# Designing a nanobody against a DUF3293 protein

The target is a DUF3293 domain-containing protein from a Betaproteobacteria bacterium.

Target sequence: MPLPPGLREAYEKADYVVFAYNADAPQIVFHVGEPNAALDELLDAQDVSTAAFVSPGNRHGRREGARANAESFLRMNSLLASTRYRRYAAEGRDPKGEWPAEAAVLVCGIPREEAEGLGRALEQNAIVFLERGRAPELVVLV

Starting nanobody, numbered sequentially along the chain: QVQLVESGGGLVQVGGSLRLSCVVSGSIFSMAIIGWYRQAPGKRREMVADIHSDGYTNYAGSVKGRFTISRDNAKKTSYLQMNNVKPEDTGVYYCRLSEGGSYWGQGTQVTVSS

Predicted structure:
């Protein structure tokens, strides 16, 4: 099933932000299709070659209330608690300010197939998958 | 409306200790990620530590072993225990809440003196 109209464009244009440790700034900002040296450095520092940006809220691309989004975030944390993957706070931002920022997590070292499974378990339309040295990729799950 | 208020900053001697608190209102809190950041004059804001809802923590390399982040979900409060402080720890310390979006406090000043 294809993404709803305009939703793919919104995902591709979003600012993806990771609140990471020791960059010159308190955060790494990356975009789909644009290689990012700070992401590569973050992966290198952890001796991993992959990561996934996963936002548990607004399931199926629909705006949901704060309680529903908080419960989805808790479910994501519960699923990740059984893993050894390092994870960093993250968020998706609309560069035009038309939708509110969405809390997310960057999960480091997760293989692509497992990352897709996580996104599907969280009822998400897409995730952003990262590989060392490559541009971040929007992975559609529907 | 989510609000974050930092407290506990002040003057501390090199090698000393200080405990910062971040009290959160208007949030479910127990499901959120809480972080502490700092900004020295003329420098960019940097992450110090964060703590996820399940207790998973990250620390900046410069503070690991000296600082400890914790949370008390019943009080909707995060603490940053700062031990063996150094001059480079001087700055404004901000807490950040990740719940649906990102929310910041107004900060509390920490000044480390010899």
């Amino acid at each position: 099933m294809p993404l709803p109209p305009g939703l793919r464009e919104a995902y591709e244009k979003a600012d993806y932000v990771v609140f990471a440790y020791n960059a010159d700034a308190p955060q790494i900002v990356f975009h789909v299709g644009e290689p990012n040296a700070a992401l590569d450095e973050l992966l290198d520092a952890q001796d991993v070659s992959t990561a996934a940006f996963v936002s548990p809220g607004n399931r199926h691309g629909r705006r949901e209330g704060a309680r529903a989004n908080a419960e989805s975030f808790l479910r994501m944390n519960s699923l990740l608690a059984s893993t050894r993957y390092r994870r960093y706070a993250a968020e998706g931002r609309d560069p035009k300010g038309e939708w509110p920022a969405e809390a997310a997590v960057l999960v480091c070292g997760i293989p692509r197939e497992e990352a897709e499974g996580l996104g599907r378990a969280l009822e998400q339309n897409a995730i952003v998958f990262l590989e060392r040295g490559r541009a971040p990729e929007l992975v559609v799950l529907v | 409306q989510v609000q974050l208020v930092e407290s506990g900053g002040g003057l501390v001697q090199v090698g000393g200790s200080l405990r910062l608190s971040c009290v959160v209102s208007g949030s479910i809190f127990s499901m959120a990620i809480i972080g502490w950041y700092r900004q020295a004059p003329g420098k960019r804001r940097e992450m110090v530590a964060d703590i996820h809802s399940d207790g998973y923590t990250n620390y900046a390399g410069s503070v690991k072993g000296r600082f400890t982040i914790s949370r008390d979900n019943a009080k909707k409060t995060s603490y940053l225990q700062m031990n063996n402080v150094k001059p480079e720890d001087t700055g404004v310390y901000y807490c950040r809440l990740s719940e649906g979006g990102s929310y910041w406090g107004q900060g509390t000043q920490v000044t480390v003196s010899s």

All structures and outcomes here are computed, so experiments might show something different.

1. In the binder's CDR2, H52 rests against target strand residues R87 and Y88. What does H52→N do? Computed binding goes down sharply from the starting design, which remains the current lead. No reliable binding arrangement emerges, so there are no new contacts to inspect. The smaller asparagine may be unable to replace the packing of the histidine ring.

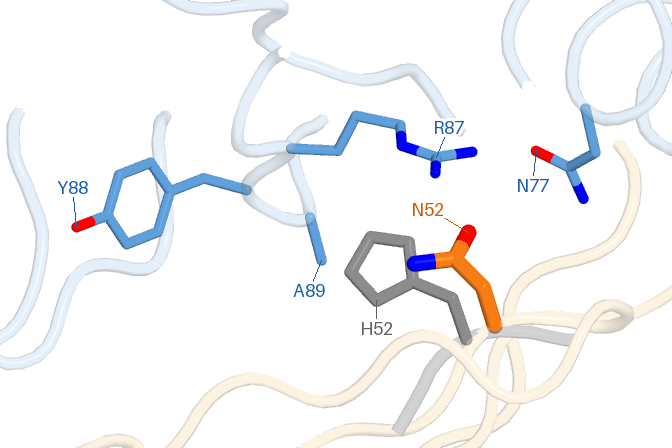
Binder H52→N, with the old side chain in gray, the new one in orange, and target N77, R87, Y88 and A89 in blue. Dashes in these pictures mark polar contacts in a single prediction; the text follows the consensus of the predictions, so the two can differ.

2. G101 in the binder's CDR3 only grazes target E91, A101 and A103. How does G101→D fare? The replacement is predicted to be harmful. The aspartate forms a salt bridge with target R63, and other contacts appear, but binder I33 leaves target A89 and binder G100 loses its backbone hydrogen bond to target E102. The rearrangement seems to cost more than the new charge pair returns.

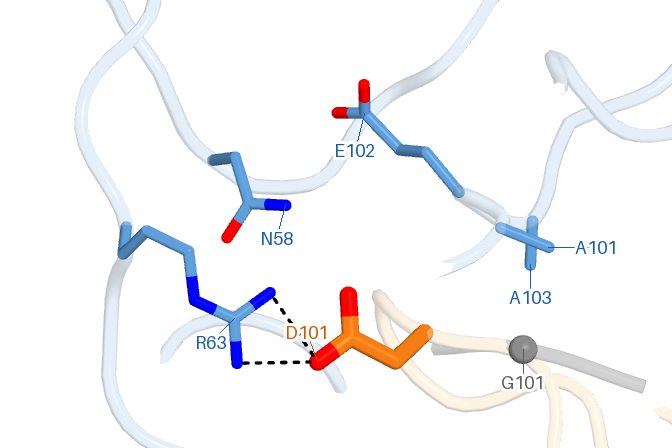
Binder G101→D with target N58, R63, A101, E102 and A103.

3. Binder G100, also in CDR3, hydrogen bonds backbone to backbone with target E102 and A103. What follows from G100→I? Computed binding goes down. Isoleucine reaches target helix residue A66 and keeps the bond to A103, but not the one to E102. A bulky, branched side chain may sit awkwardly where the two backbones meet.

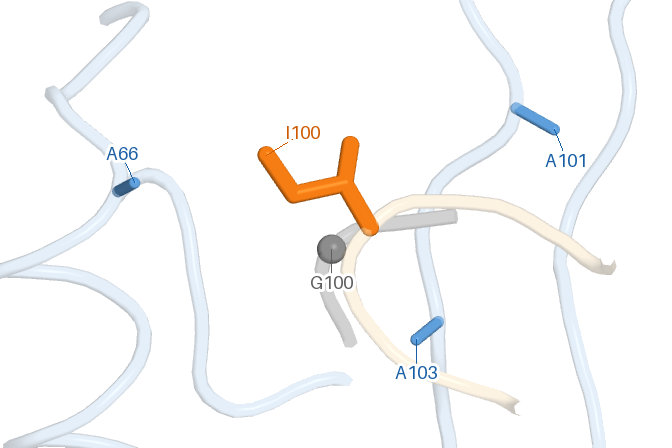
Binder G100→I with target A66, A101 and A103.

4. R96 in the binder's CDR3 lies against target F19 and forms a salt bridge with target E91. What is the effect of R96→V? It is predicted to be harmful. Valine makes no lasting contact with the target, and binder G100 loses its bond to target E102. Arginine probably suits this site because it offers both reach and positive charge.

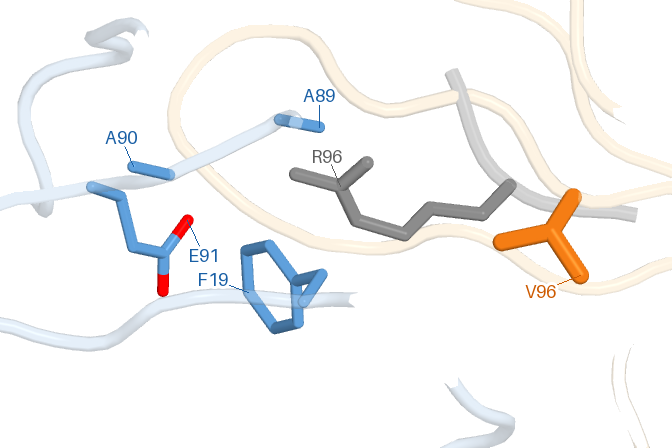
Binder R96→V with target F19, A89, A90 and E91.

5. Binder D54, in CDR2, makes a salt bridge with target R87. What happens with D54→R? Computed binding goes down steeply, and the nanobody can no longer be placed with confidence. A likely cause is that an attractive pair of charges becomes two arginines that repel each other.

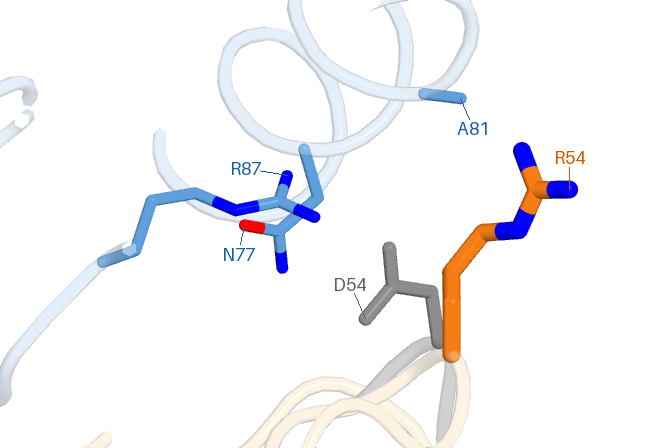
Binder D54→R with target N77, A81 and R87.

6. The current lead still has R96 against target F19 and E91. How does R96→I compare? This replacement is predicted to be harmful. Isoleucine finds no stable partner, and the bond from binder G100 to target E102 disappears, although binder R44 gains contact with target P26. As with valine, hydrophobic character alone appears to be a poor substitute for a long, charged side chain.

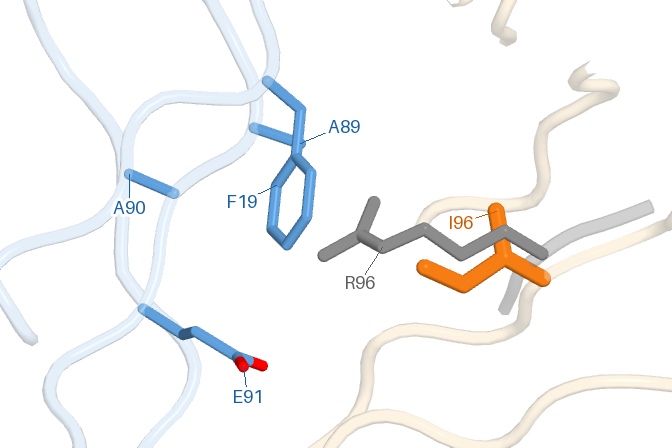
Binder R96→I with target F19, A89, A90 and E91.

7. Binder G101 has only glancing contact with target E91, A101 and A103. What does G101→I bring? Computed binding goes down. Isoleucine settles against target P100 and A101, while binder G100 again loses its bond to target E102. Both a charged and a hydrophobic replacement give this result, suggesting that the loop benefits from glycine's small size or flexibility at position 101.

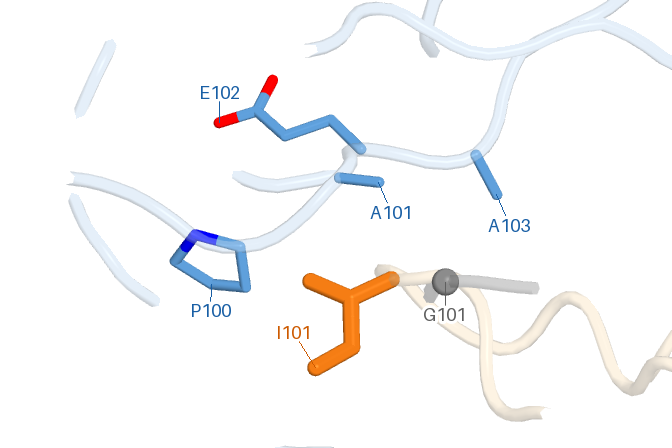
Binder G101→I with target P100, A101, E102 and A103.

8. D50, in the binder's CDR2, just brushes target A89. What comes of D50→W? The replacement is predicted to be very harmful. It yields no dependable model of the complex, so contacts cannot explain the loss. Tryptophan may simply be too large for the space beside the target strand.

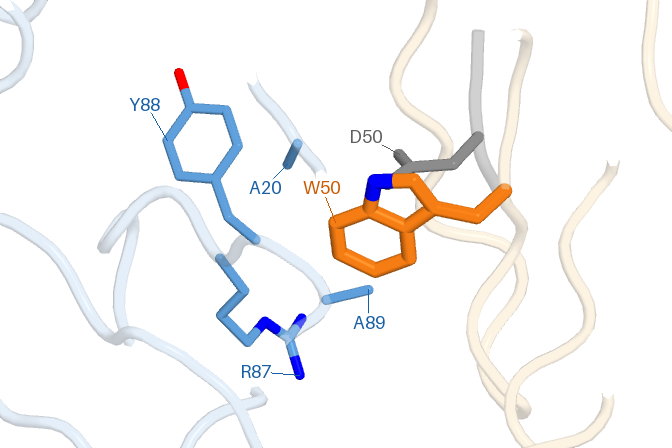
Binder D50→W with target A20, R87, Y88 and A89.

9. Binder H52 still leans on target R87 and Y88. Where does H52→Q lead? Computed binding goes down by a large margin. Glutamine hydrogen bonds to R87, and binder E99 meets target A70, but the histidine's packing is gone, as is the bond from binder G100 to target E102. Together with round 1, this suggests that an amide cannot stand in for the flat ring.

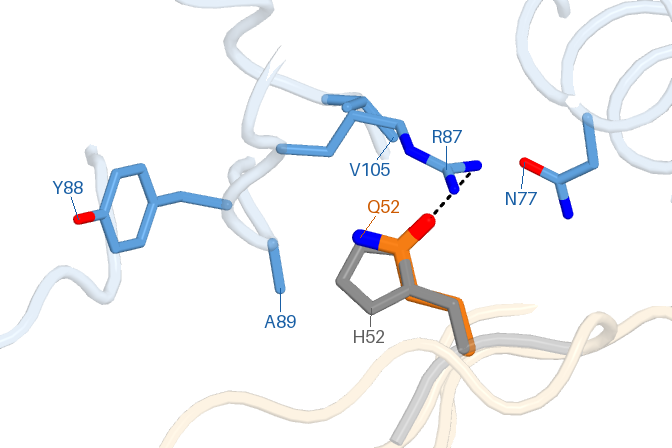
Binder H52→Q with target N77, R87, Y88, A89 and V105.

10. S98, in the binder's CDR3, scarcely reaches target A90 and A103. What does S98→F do? Computed binding goes up sharply, and this design becomes the current lead. The new ring nestles among target F19, F73, A89 and A103, probably filling a hydrophobic hollow that serine leaves open. Binder M31 also shifts from target A70 toward N77 and S78. The hydrogen bonds from binder S53 to target N77 and from binder G100 to target E102 are lost, so the E102 bond is evidently dispensable in this setting.

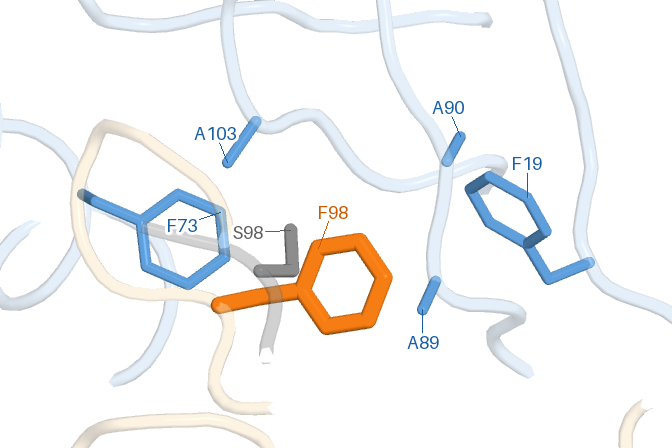
Binder S98→F with target F19, F73, A89, A90 and A103.

11. With F98 in place, binder G100 retains a backbone hydrogen bond to target A103. How does G100→S fare? It is predicted to be strongly harmful, and the current lead keeps glycine. Serine loses that bond and only skims target N69, A101 and A103. Binder M31 slips from target N77 and S78 back to A70, while binder S53 regains its bond to N77. In this design, serine seems to unsettle the pairing of the backbones without gaining a firm partner.

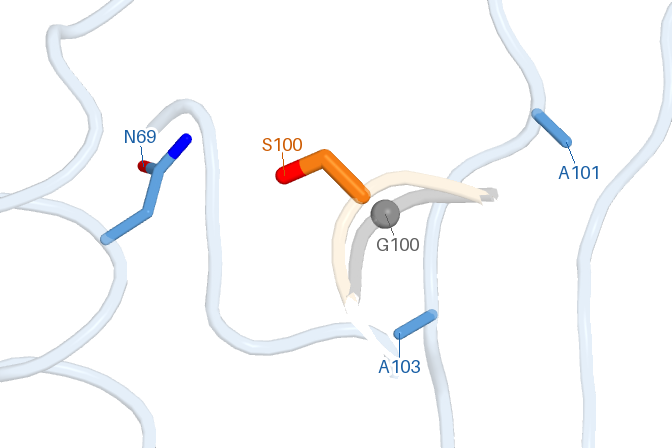
Binder G100→S, with the old binder laid onto the new pose, beside target N69, A101 and A103.

12. A32, in the binder's CDR1, makes only faint contact with target helix residues L74 and N77. What is the effect of A32→P? The replacement is predicted to be helpful and joins F98 in the current lead. Proline lies against target A70, F73 and L74, and its backbone hydrogen bonds to N77. Binder M31 gives up target L74 and N77, but binder F29 meets target R67, binder S30 meets target L74, and binder H52 bonds to target R87. Proline's rigid, nonpolar ring may hold CDR1 in a shape that fits the helix.

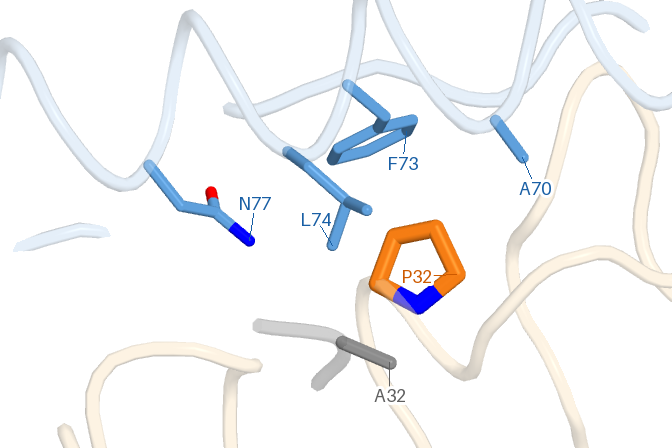
Binder A32→P with target A70, F73, L74 and N77.

13. Next along CDR1, binder I33 touches target F73 and A89. What follows from I33→V? Computed binding goes down, so isoleucine stays. Valine keeps F73 but loses A89, and binder D54 no longer rests on target N77. Isoleucine's extra carbon probably lets it span the gap between the target's helix and strand.

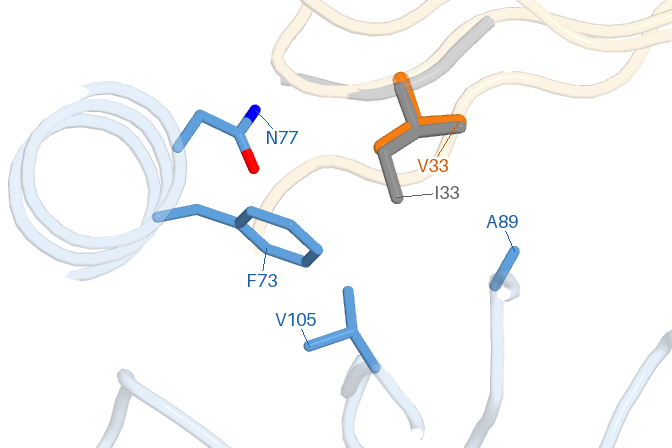
Binder I33→V with target F73, N77, A89 and V105.

14. The current lead now carries P32 and F98, and its G100 still bonds to the backbone of target A103. How does G100→S fare here? Computed binding goes up, and serine is carried forward. It preserves the A103 bond and adds a hydrogen bond to target N69, although binder H52 loses its hydrogen bond to target R87. Only P32 distinguishes this design from that of round 11, so the value of serine depends on a residue in another loop. Proline may seat the binder so that serine can reach N69 without pulling the backbones apart.

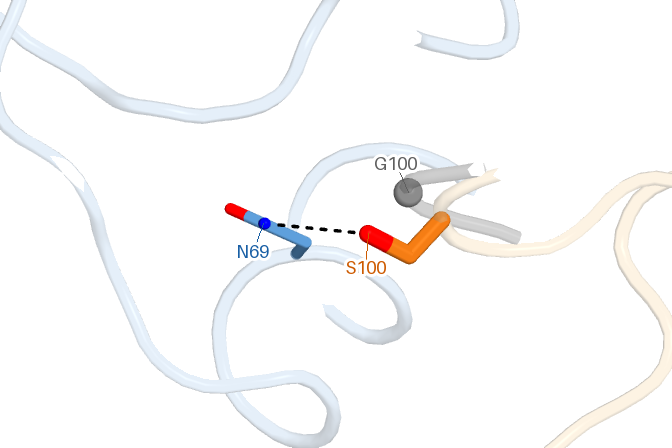
Binder G100→S with target N69.

15. Binder P32 sits against target F73 and L74, with a backbone hydrogen bond to target N77. What happens with P32→N? This replacement is predicted to be very harmful, and proline remains. Asparagine holds on only to F73. Binder S30, D54 and F98 lose contact with target L74, A81 and A103, respectively, while binder G101 gains a backbone bond to target A101. Losses across all the CDRs support the idea that proline helps position the whole interface.

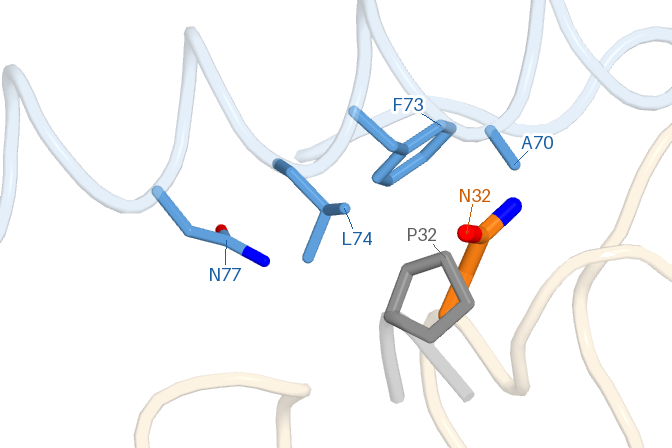
Binder P32→N with target A70, F73, L74 and N77.

16. F29, in the binder's CDR1, lies on target helix residues A66 and R67. What does F29→Y bring? Computed binding stays about level, and the current lead is unchanged. Tyrosine keeps contact with R67 but not A66. Either aromatic ring seems adequate, with no evident benefit from the hydroxyl group.

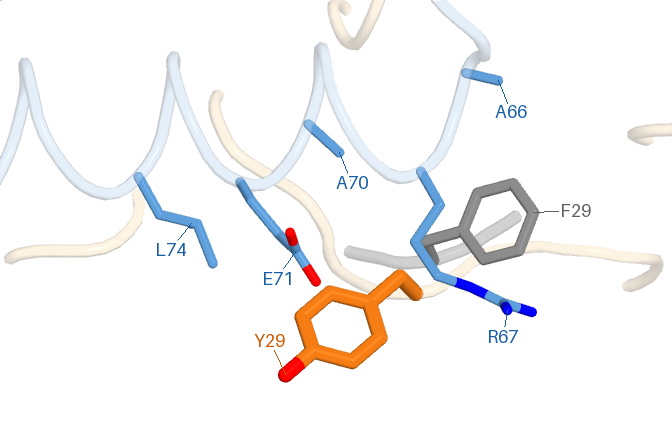
Binder F29→Y with target A66, R67, A70, E71 and L74.

17. Binder N58, in CDR2, hydrogen bonds to the backbone of target R87 and rests against target Y88. What comes of N58→Q? It is predicted to be harmless but offers no clear gain, so asparagine stays. Glutamine makes the same contacts, suggesting that the site has room for an amide of either length.

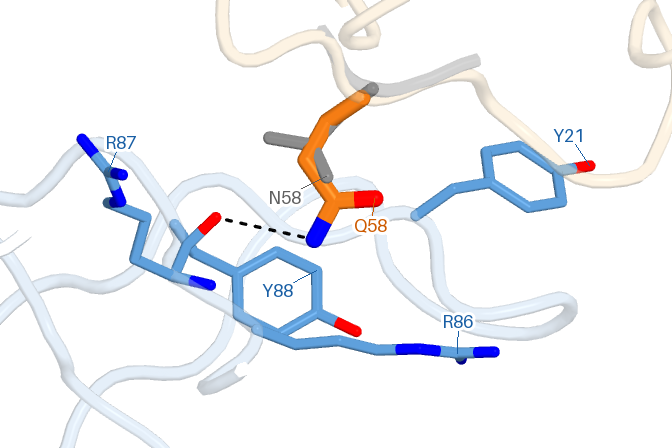
Binder N58→Q with target Y21, R86, R87 and Y88.

The best design combines S98→F, A32→P and G100→S. Its computed binding is far above that of the starting nanobody, and its interface is modelled with confidence.

Final sequence: QVQLVESGGGLVQVGGSLRLSCVVSGSIFSMPIIGWYRQAPGKRREMVADIHSDGYTNYAGSVKGRFTISRDNAKKTSYLQMNNVKPEDTGVYYCRLFESGSYWGQGTQVTVSS

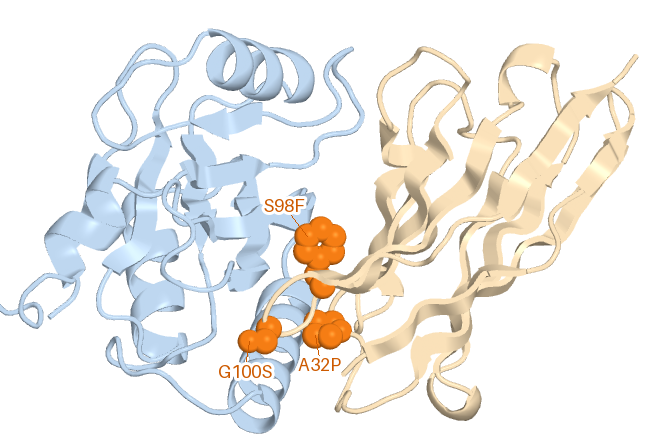
The whole final complex, with the target in pale blue, the binder in pale orange, and side chains that differ from the start as orange spheres.

The predictions favor a binder that covers the hydrophobic surface formed by target F19, F73, L74, A89 and A103. On the binder, this means phenylalanine at 98, proline at 32 against the helix, and isoleucine at 33 in preference to the shorter valine. Position 29 accepts phenylalanine or tyrosine.

Around that core, the predictions favor matched charges and well-placed polar groups. Binder R96 pairs with target E91, binder D54 pairs with target R87, and the ring of binder H52 lies against that same arginine. Either amide at binder position 58 can bond to the target backbone, as does binder Y56, whose importance is untested. Binder position 100 does best with a small residue that preserves the backbone bond to target A103, and serine is favored there only with P32 present.

The replacements to avoid, by these predictions, are amides at binder position 52, asparagine at 32, arginine at 54, short hydrophobic side chains at 96, tryptophan at 50, isoleucine at 100, and aspartate or isoleucine in place of glycine at 101.